# Nanobody variants against an Enterobacteriaceae acetyltransferase

The target is an acetyltransferase from Enterobacteriaceae.

Target sequence: MRVAVINAQPVGFISRIEHYIDMLFVDPEYTRRGVASALLIPLIKSESELTVDASITAKPFFERYGFQTVKQQRVECRGAWFTNFSMRYKPQH

Starting nanobody, numbered sequentially along the chain: QLQLVESGGGLVQAGGSMRLSCAASRNDDFVYLGWHRQAPGKQRELVAKIILDLPYYADSVKGRFTISRDNTKNTVYLQMNSLKVEDTAVYYCAAVDGYFLQLYWGQGTQVTVSS

In silico complex, binder last:
């Protein structure tokens, strides 16, 4: 797990299980400050492949960094249904 | 369908204490728990938060306010001591769940500190 810190305060983190991005969290007060990008870029540089299940809101962020949608799916958790997108990153070359 | 309900607000004299509660409708693994407040004519501001079990406080409340969590009751607390008139605001509970990473807000509870 990698943690982003600003002024000695955690403001986001990224976790993974093998090549799957398990969680990418950014503190609601630190959105649009490049925290998500700072967490993701090191993984992109170090890995041969990454996958994620992105919400509709997060999908454009992952597309910006070269992830492509493999499929759209509906997921149930704790009685709620929502749509997410299975996405995959492959480095070029 | 996660709901957050704040309670414990009301009128208190300056120098007094008050404890706010925020009950969650289910016991989720929250990655973020926070208290925010909004005074009339001002923007909503952070008061206290918990990320990765680490508390953080705004400078204006350090040493006076304590955020805590009781997982057995799905409840987050804000203990407010040494209250000042400047602490008068509507206080909102906020949470981000660990499954969908969705941000949820409560409806708010009024805290009024009289001199």
């Amino acid at each position: 797990m990698r943690v982003a810190v600003i002024n000695a305060q955690p403001v986001g983190f990224i976790s993974r299980i093998e090549h799957y991005i398990d969680m990418l969290f950014v503190d609601p007060e630190y959105t649009r400050r490049g925290v998500a990008s700072a967490l993701l870029i090191p993984l992109i540089k170090s890995e041969s492949e990454l996958t994620v299940d992105a919400s509709i809101t997060a999908k454009p962020f992952f597309e910006r960094y070269g992830f492509q949608t493999v499929k759209q799916q509906r997921v149930e958790c704790r009685g709620a249904w929502f749509t997410n997108f299975s996405m995959r990153y492959k480095p070029q070359h | 369908q996660l709901q957050l309900v704040e309670s414990g607000g009301g009128l208190v004299q300056a120098g007094g204490s008050m404890r706010l509660s925020c009950a969650a409708s289910r016991n989720d693994d929250f990655v973020y728990l926070g208290w925010h407040r909004q005074a009339p004519g001002k923007q909503r501001e952070l008061v206290a938060k918990i990320i990765l079990d680490l508390p953080y406080y705004a400078d204006s409340v350090k040493g006076r306010f304590t955020i805590s969590r009781d997982n057995t009751k799905n409840t987050v607390y804000l203990q407010m001591n040494s209250l000042k008139v400047e602490d008068t605001a509507v206080y909102y509970c906020a949470a981000v769940d660990g499954y969908f990473l969705q941000l949820y807000w409560g409806q708010g509870t009024q805290v009024t500190v009289s001199s």

Every structure and every judgment about binding here comes from prediction, and none has been measured.

## Y99D

Binder Tyr99, in CDR3, rests against target Cys77 and Arg78 and hydrogen-bonds to the arginine. With Y99D, the binder is predicted to hold the target about as tightly, so the starting design remains the current lead.

The aspartate still touches Cys77 and forms a salt bridge with Arg78. The charge pair probably makes up for losing the ring.

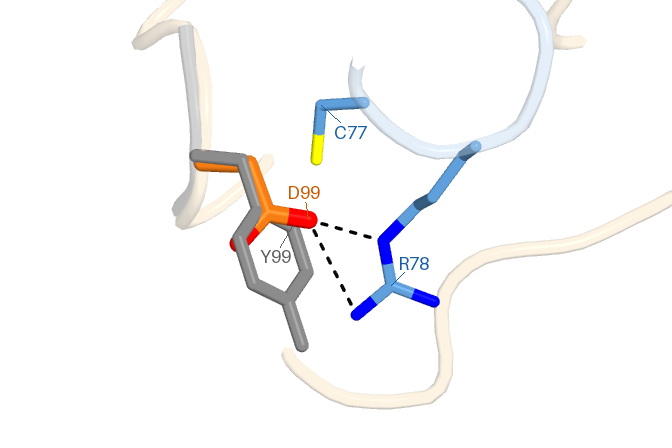
Y99D, with the old side chain in gray, the new one in orange, and target Cys77 and Arg78 in blue. Only one of the repeated predictions is pictured each time, with dashes for its possible hydrogen bonds; the text follows the consensus of the predictions, so the two can differ.

## F100Q

Next along CDR3, binder Phe100 lies against target Cys77 and Phe82. F100Q yields a binder expected to grip more firmly than the current lead, and the edit is carried forward.

The glutamine keeps only the contact with Phe82, so the contacts do not explain the gain. Perhaps a long, flexible side chain with a polar tip sits more comfortably here than a rigid ring.

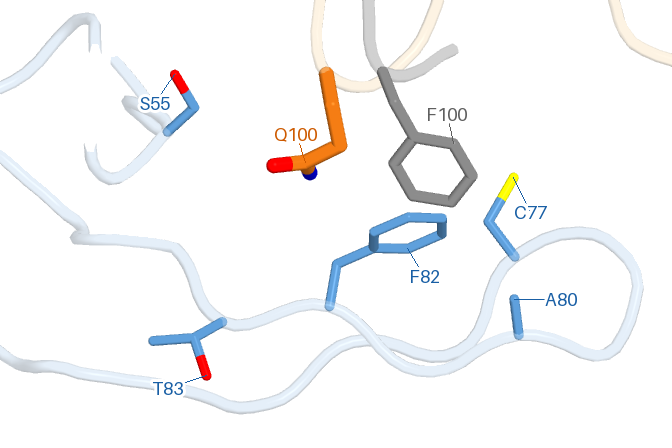
F100Q among target Ser55, Cys77, Ala80, Phe82 and Thr83.

## L101G

This candidate removes the side chain of binder Leu101, a CDR3 residue touching target Met23 and Phe25. The edit seems to hurt predicted binding and is dropped.

Glycine makes no lasting contact with the target. Binder Val31 also loses target Met23, although binder Tyr56 picks up target Pro10. The likely costs are an uncovered hydrophobic patch and a looser loop.

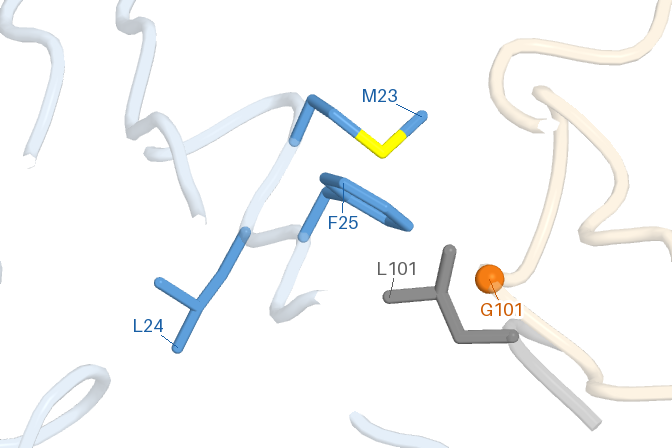
L101G beside target Met23, Leu24 and Phe25.

## L52Y

In CDR2 of the current lead, Leu52 leans on target Phe13. With L52Y, the modelled binder holds the target far more tightly, and this candidate takes over as the current lead.

The tyrosine spans target Met1 and Phe13, and its neighbours engage too: binder Ile51, Leu54 and Tyr56 gain target Val11, Val3 and Pro10, respectively. The larger ring seems to seat CDR2 better as a whole. That apparently outweighs the loss of packing by binder Val31 and Tyr32 against target Met23 and Pro28, and of a hydrogen bond from binder His36 to target Glu29.

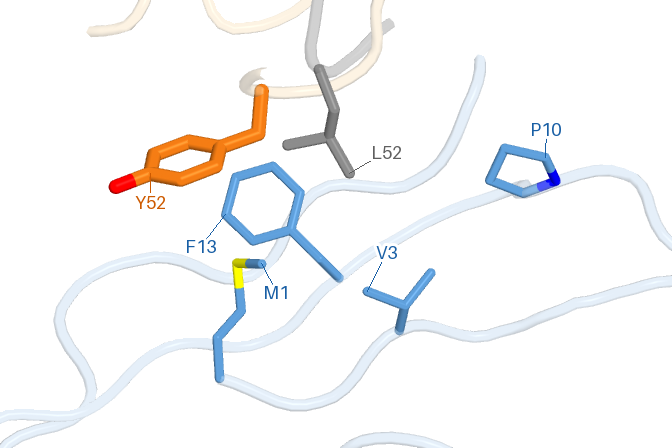
L52Y with target Met1, Val3, Pro10 and Phe13.

## K49Y

Binder Lys49, also in CDR2, lies along target Gln9, hydrogen-bonds to it and to the backbone of Pro10, and forms a salt bridge with target Asp27. K49Y yields a binder with a far weaker predicted grip than the current lead, so the lysine stays.

The candidate has no reliable bound arrangement from which to read new contacts. Presumably a neutral ring cannot replace an ammonium group that satisfies a carboxylate and nearby hydrogen-bond acceptors together.

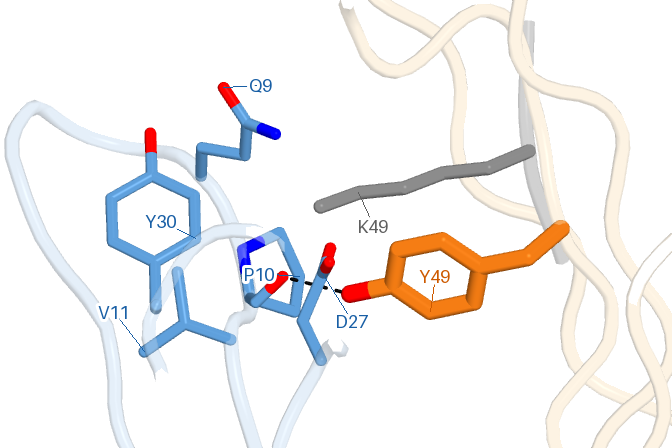
K49Y near target Gln9, Pro10, Val11, Asp27 and Tyr30.

## Y99W

Here a larger aromatic replaces binder Tyr99, which still touches target Cys77 and Arg78 and hydrogen-bonds to the latter. The edit appears to weaken binding in the model and is not kept.

Tryptophan reaches both residues but makes no hydrogen bond. Since aspartate is tolerated in the starting design, a polar link to Arg78 may be worth more in this setting than extra ring surface.

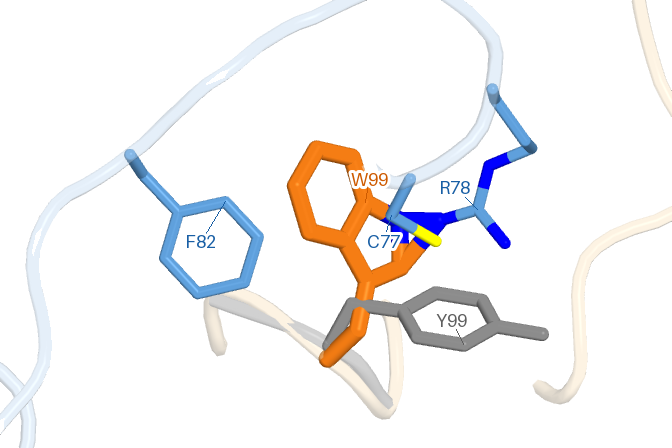
Y99W beside target Cys77, Arg78 and Phe82.

## K49I

This candidate puts a branched hydrocarbon in place of binder Lys49, the partner of target Gln9, Pro10 and Asp27. With K49I, the binder is predicted to bind far less tightly, and the current lead stands.

Again, no trustworthy complex emerges. Isoleucine offers neither charge nor side-chain hydrogen bonds, so both replacements point to the lysine's charged tip as the likely requirement.

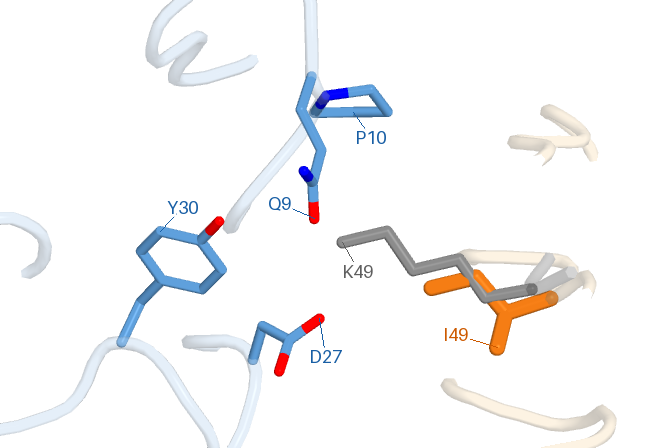
K49I laid onto the earlier design's pose, with target Gln9, Pro10, Asp27 and Tyr30.

## D28W

Binder Asp28, in CDR1, forms a salt bridge with target Arg78. D28W yields a binder computed to grip more firmly, and it becomes the current lead.

The tryptophan only grazes target Arg78 and Ala80, but the surroundings shift. Binder Asn27 gains a hydrogen bond to Arg78, while binder Tyr99 leaves that arginine for target Phe82. Target Met23 now meets binder Val31 and largely loses binder Leu101. The benefit may come from this rearrangement, since the indole's own contacts hardly account for it.

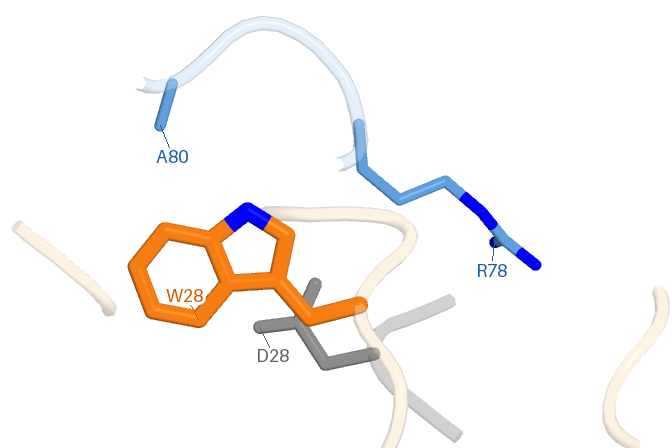
D28W next to target Arg78 and Ala80.

## L101Q

In the current lead, Leu101 only brushes target Met23, Leu24 and Phe25. L101Q seems to make little difference to predicted binding, so leucine is retained.

The glutamine lies against Phe25 and hydrogen-bonds to the backbone of Leu24. Unlike glycine, it has enough reach to occupy the space, and its polar bond plausibly offsets the loss of hydrophobic character.

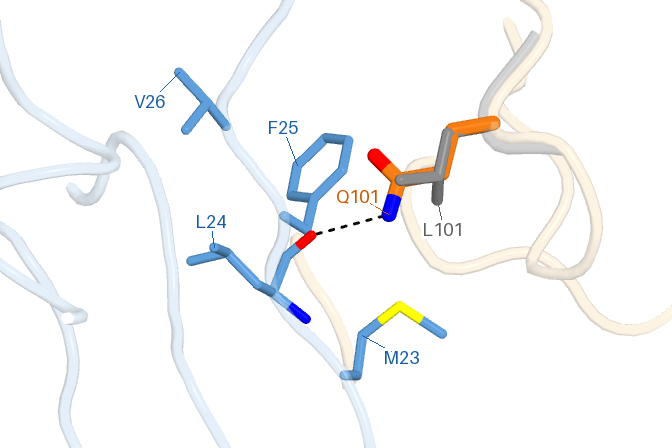
L101Q alongside target Met23, Leu24, Phe25 and Val26.

## Y52L

This edit returns binder Tyr52, which covers target Met1 and Phe13, to leucine. With Y52L, the binder is expected to hold less tightly, and the tyrosine stays.

Leucine actually touches target Met1, Val3 and Phe13, and some contacts appear around target Asp27, Pro28 and Glu29. However, binder Ile51 loses target Val11, binder Val31 loses target Phe13, and binder Asn27 loses a hydrogen bond to target Arg78. In both directions, the Val11 contact goes with tyrosine, suggesting that the ring helps position its neighbours.

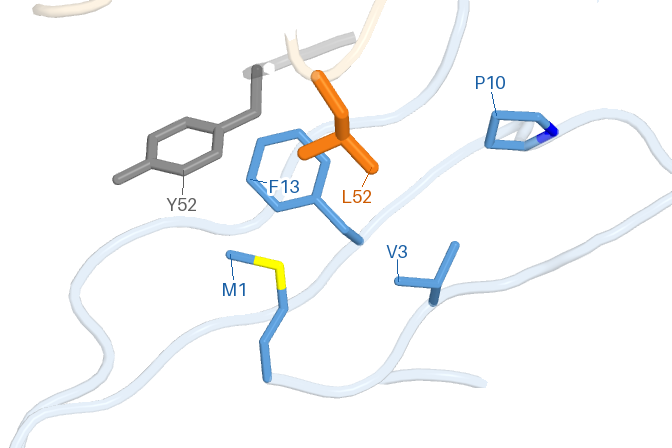
Y52L with target Met1, Val3, Pro10 and Phe13.

## I51F

Binder Ile51, in CDR2, sits on a hydrophobic patch formed by target strand residues Val11, Phe13 and Phe25. I51F yields a binder whose modelled grip is far weaker than the current lead's, and it is set aside.

The ring keeps those partners and adds target Pro10, Gly12 and Asp27, while binder Asn27 loses a hydrogen bond to target Arg78. Touching more residues need not mean fitting better. The ring may crowd Pro10 and Asp27, which binder Lys49 also uses.

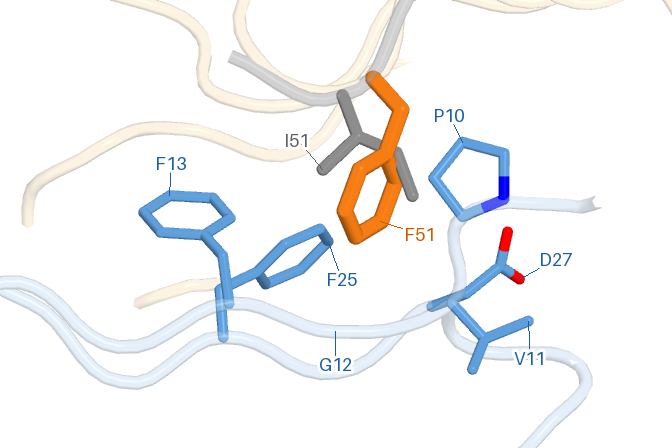
I51F among target Pro10, Val11, Gly12, Phe13, Phe25 and Asp27.

## Q100G

Binder Gln100 rests against target Phe82, and this candidate strips away its side chain. The edit seems to hurt predicted binding severely and is discarded.

The binder can no longer be placed on the target with confidence. Losing the contact with Phe82 while adding backbone freedom could leave CDR3 poorly organized.

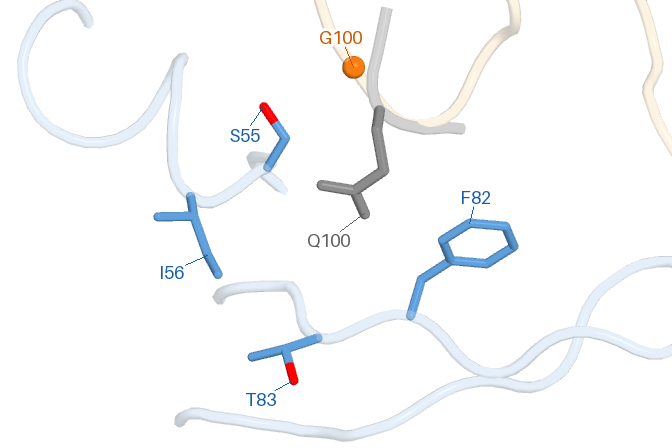
Q100G laid onto the earlier design's pose, with target Ser55, Ile56, Phe82 and Thr83.

## Y99S

Binder Tyr99 now sits against target Cys77 and Phe82. With Y99S, the computed binding is far weaker, and the current lead is unchanged.

Serine scarcely reaches target Cys77 and Arg78. That arginine loses a hydrogen bond to binder Asn27 and its salt bridge with binder Asp29, and binder Val31 comes off target Met23. Serine probably falls short because it supplies neither tyrosine's surface nor aspartate's charge, though the aspartate result belongs to a different background.

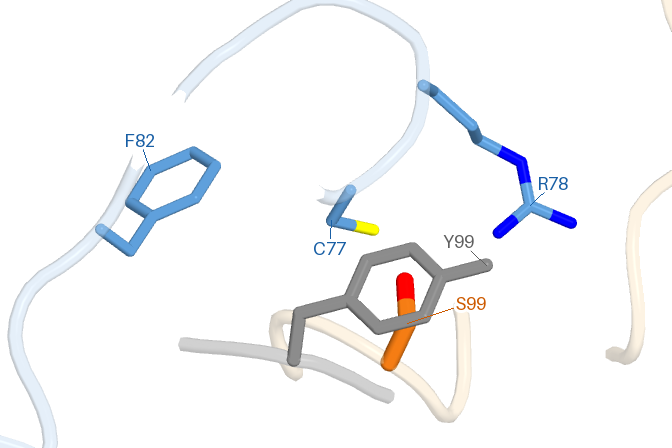
Y99S beside target Cys77, Arg78 and Phe82.

## L101I

Binder Leu101, in light contact with target Met23, Leu24 and Phe25, is exchanged for its isomer. L101I yields a binder predicted to grip far less firmly than the current lead, so it is not adopted.

Isoleucine finds no stable contact. Binder Val31 loses target Phe13 and binder Asn27 loses a hydrogen bond to target Arg78, though binder Ile51 gains target Asp27. Branching next to the backbone, which leucine and glutamine both lack, may distort CDR3.

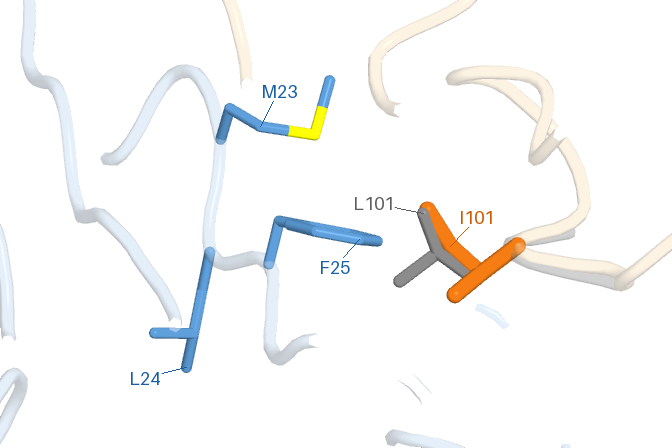
L101I near target Met23, Leu24 and Phe25.

## Q100T

This candidate puts a shorter polar residue in place of binder Gln100, the neighbour of target Phe82. The edit appears to damage binding badly in the model, and glutamine is kept.

Threonine still touches Phe82, but target Arg78 changes partners. It gains a salt bridge with binder Asp97 and loses both its hydrogen bonding to binder Asn27 and its salt bridge with binder Asp29. A β-branched residue may reshape CDR3 enough to draw the arginine away from CDR1.

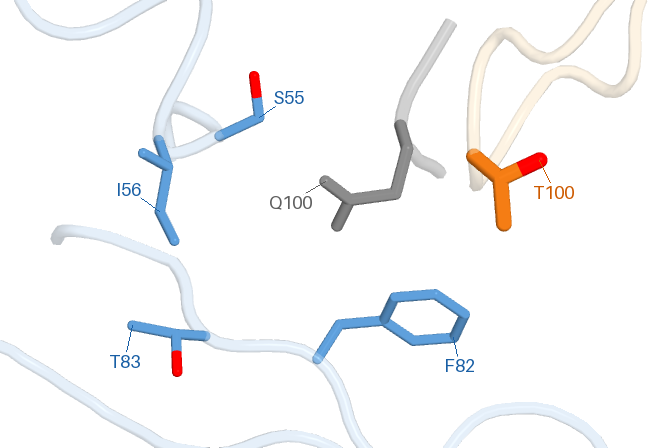
Q100T with target Ser55, Ile56, Phe82 and Thr83.

## V96I

At the base of CDR3, binder Val96 fits against target Phe25 and Pro28. With V96I, the binder is expected to bind less tightly, so valine stays.

Isoleucine keeps both contacts, but binder Leu103 loses Pro28. The site is probably already full, and the extra carbon may push that neighbour away.

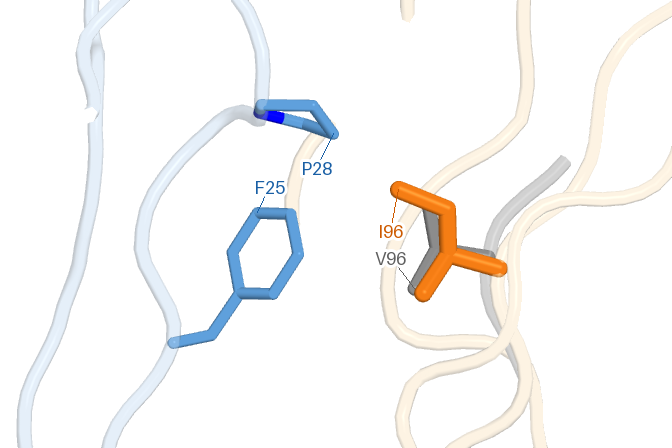
V96I against target Phe25 and Pro28.

## The resulting design

The best design overall carries D28W, L52Y and F100Q. It is predicted to bind far better than the start, with a confidently modelled interface.

Final sequence: QLQLVESGGGLVQAGGSMRLSCAASRNWDFVYLGWHRQAPGKQRELVAKIIYDLPYYADSVKGRFTISRDNTKNTVYLQMNSLKVEDTAVYYCAAVDGYQLQLYWGQGTQVTVSS

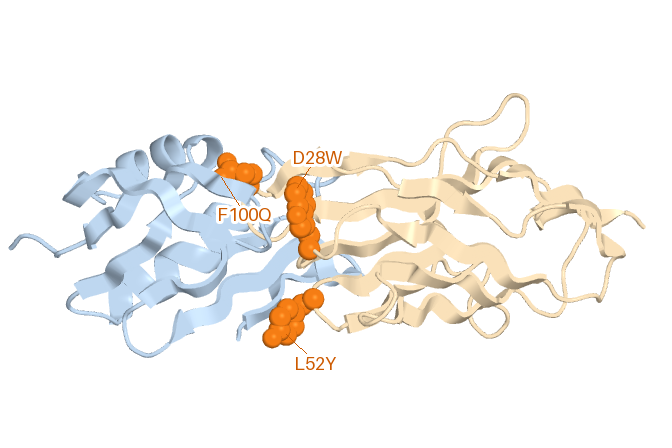
The whole final complex, with the target in pale blue, the binder in pale orange and the side chains that differ from the start as orange spheres.

## What this target wants from a binder

In CDR2, the predictions favor a lysine at binder position 49, meeting target Gln9, Pro10 and Asp27, and a tyrosine at 52, over target Met1 and Phe13. The hydrophobic surface around target Phe13, Phe25 and Pro28 is covered by binder Val31, Tyr32, Ile51, Val96 and Leu103. Compact aliphatic side chains are preferred at 51 and 96, where added bulk lowers predicted binding.

In CDR3, the models favor tyrosine at 99, glutamine at 100, and leucine or glutamine at 101. Aspartate at 99 is tolerated in the starting background. In CDR1, they prefer tryptophan to aspartate at 28, with binder Asn27 and Asp29 holding target Arg78.

The predictions argue against removing the charge at binder position 49, putting serine or tryptophan at 99, and using glycine or a β-branched residue at 100 or 101. Several weaker candidates also loosen the hold of CDR1 on target Arg78, so those bonds are worth preserving even when an edit lies in another loop.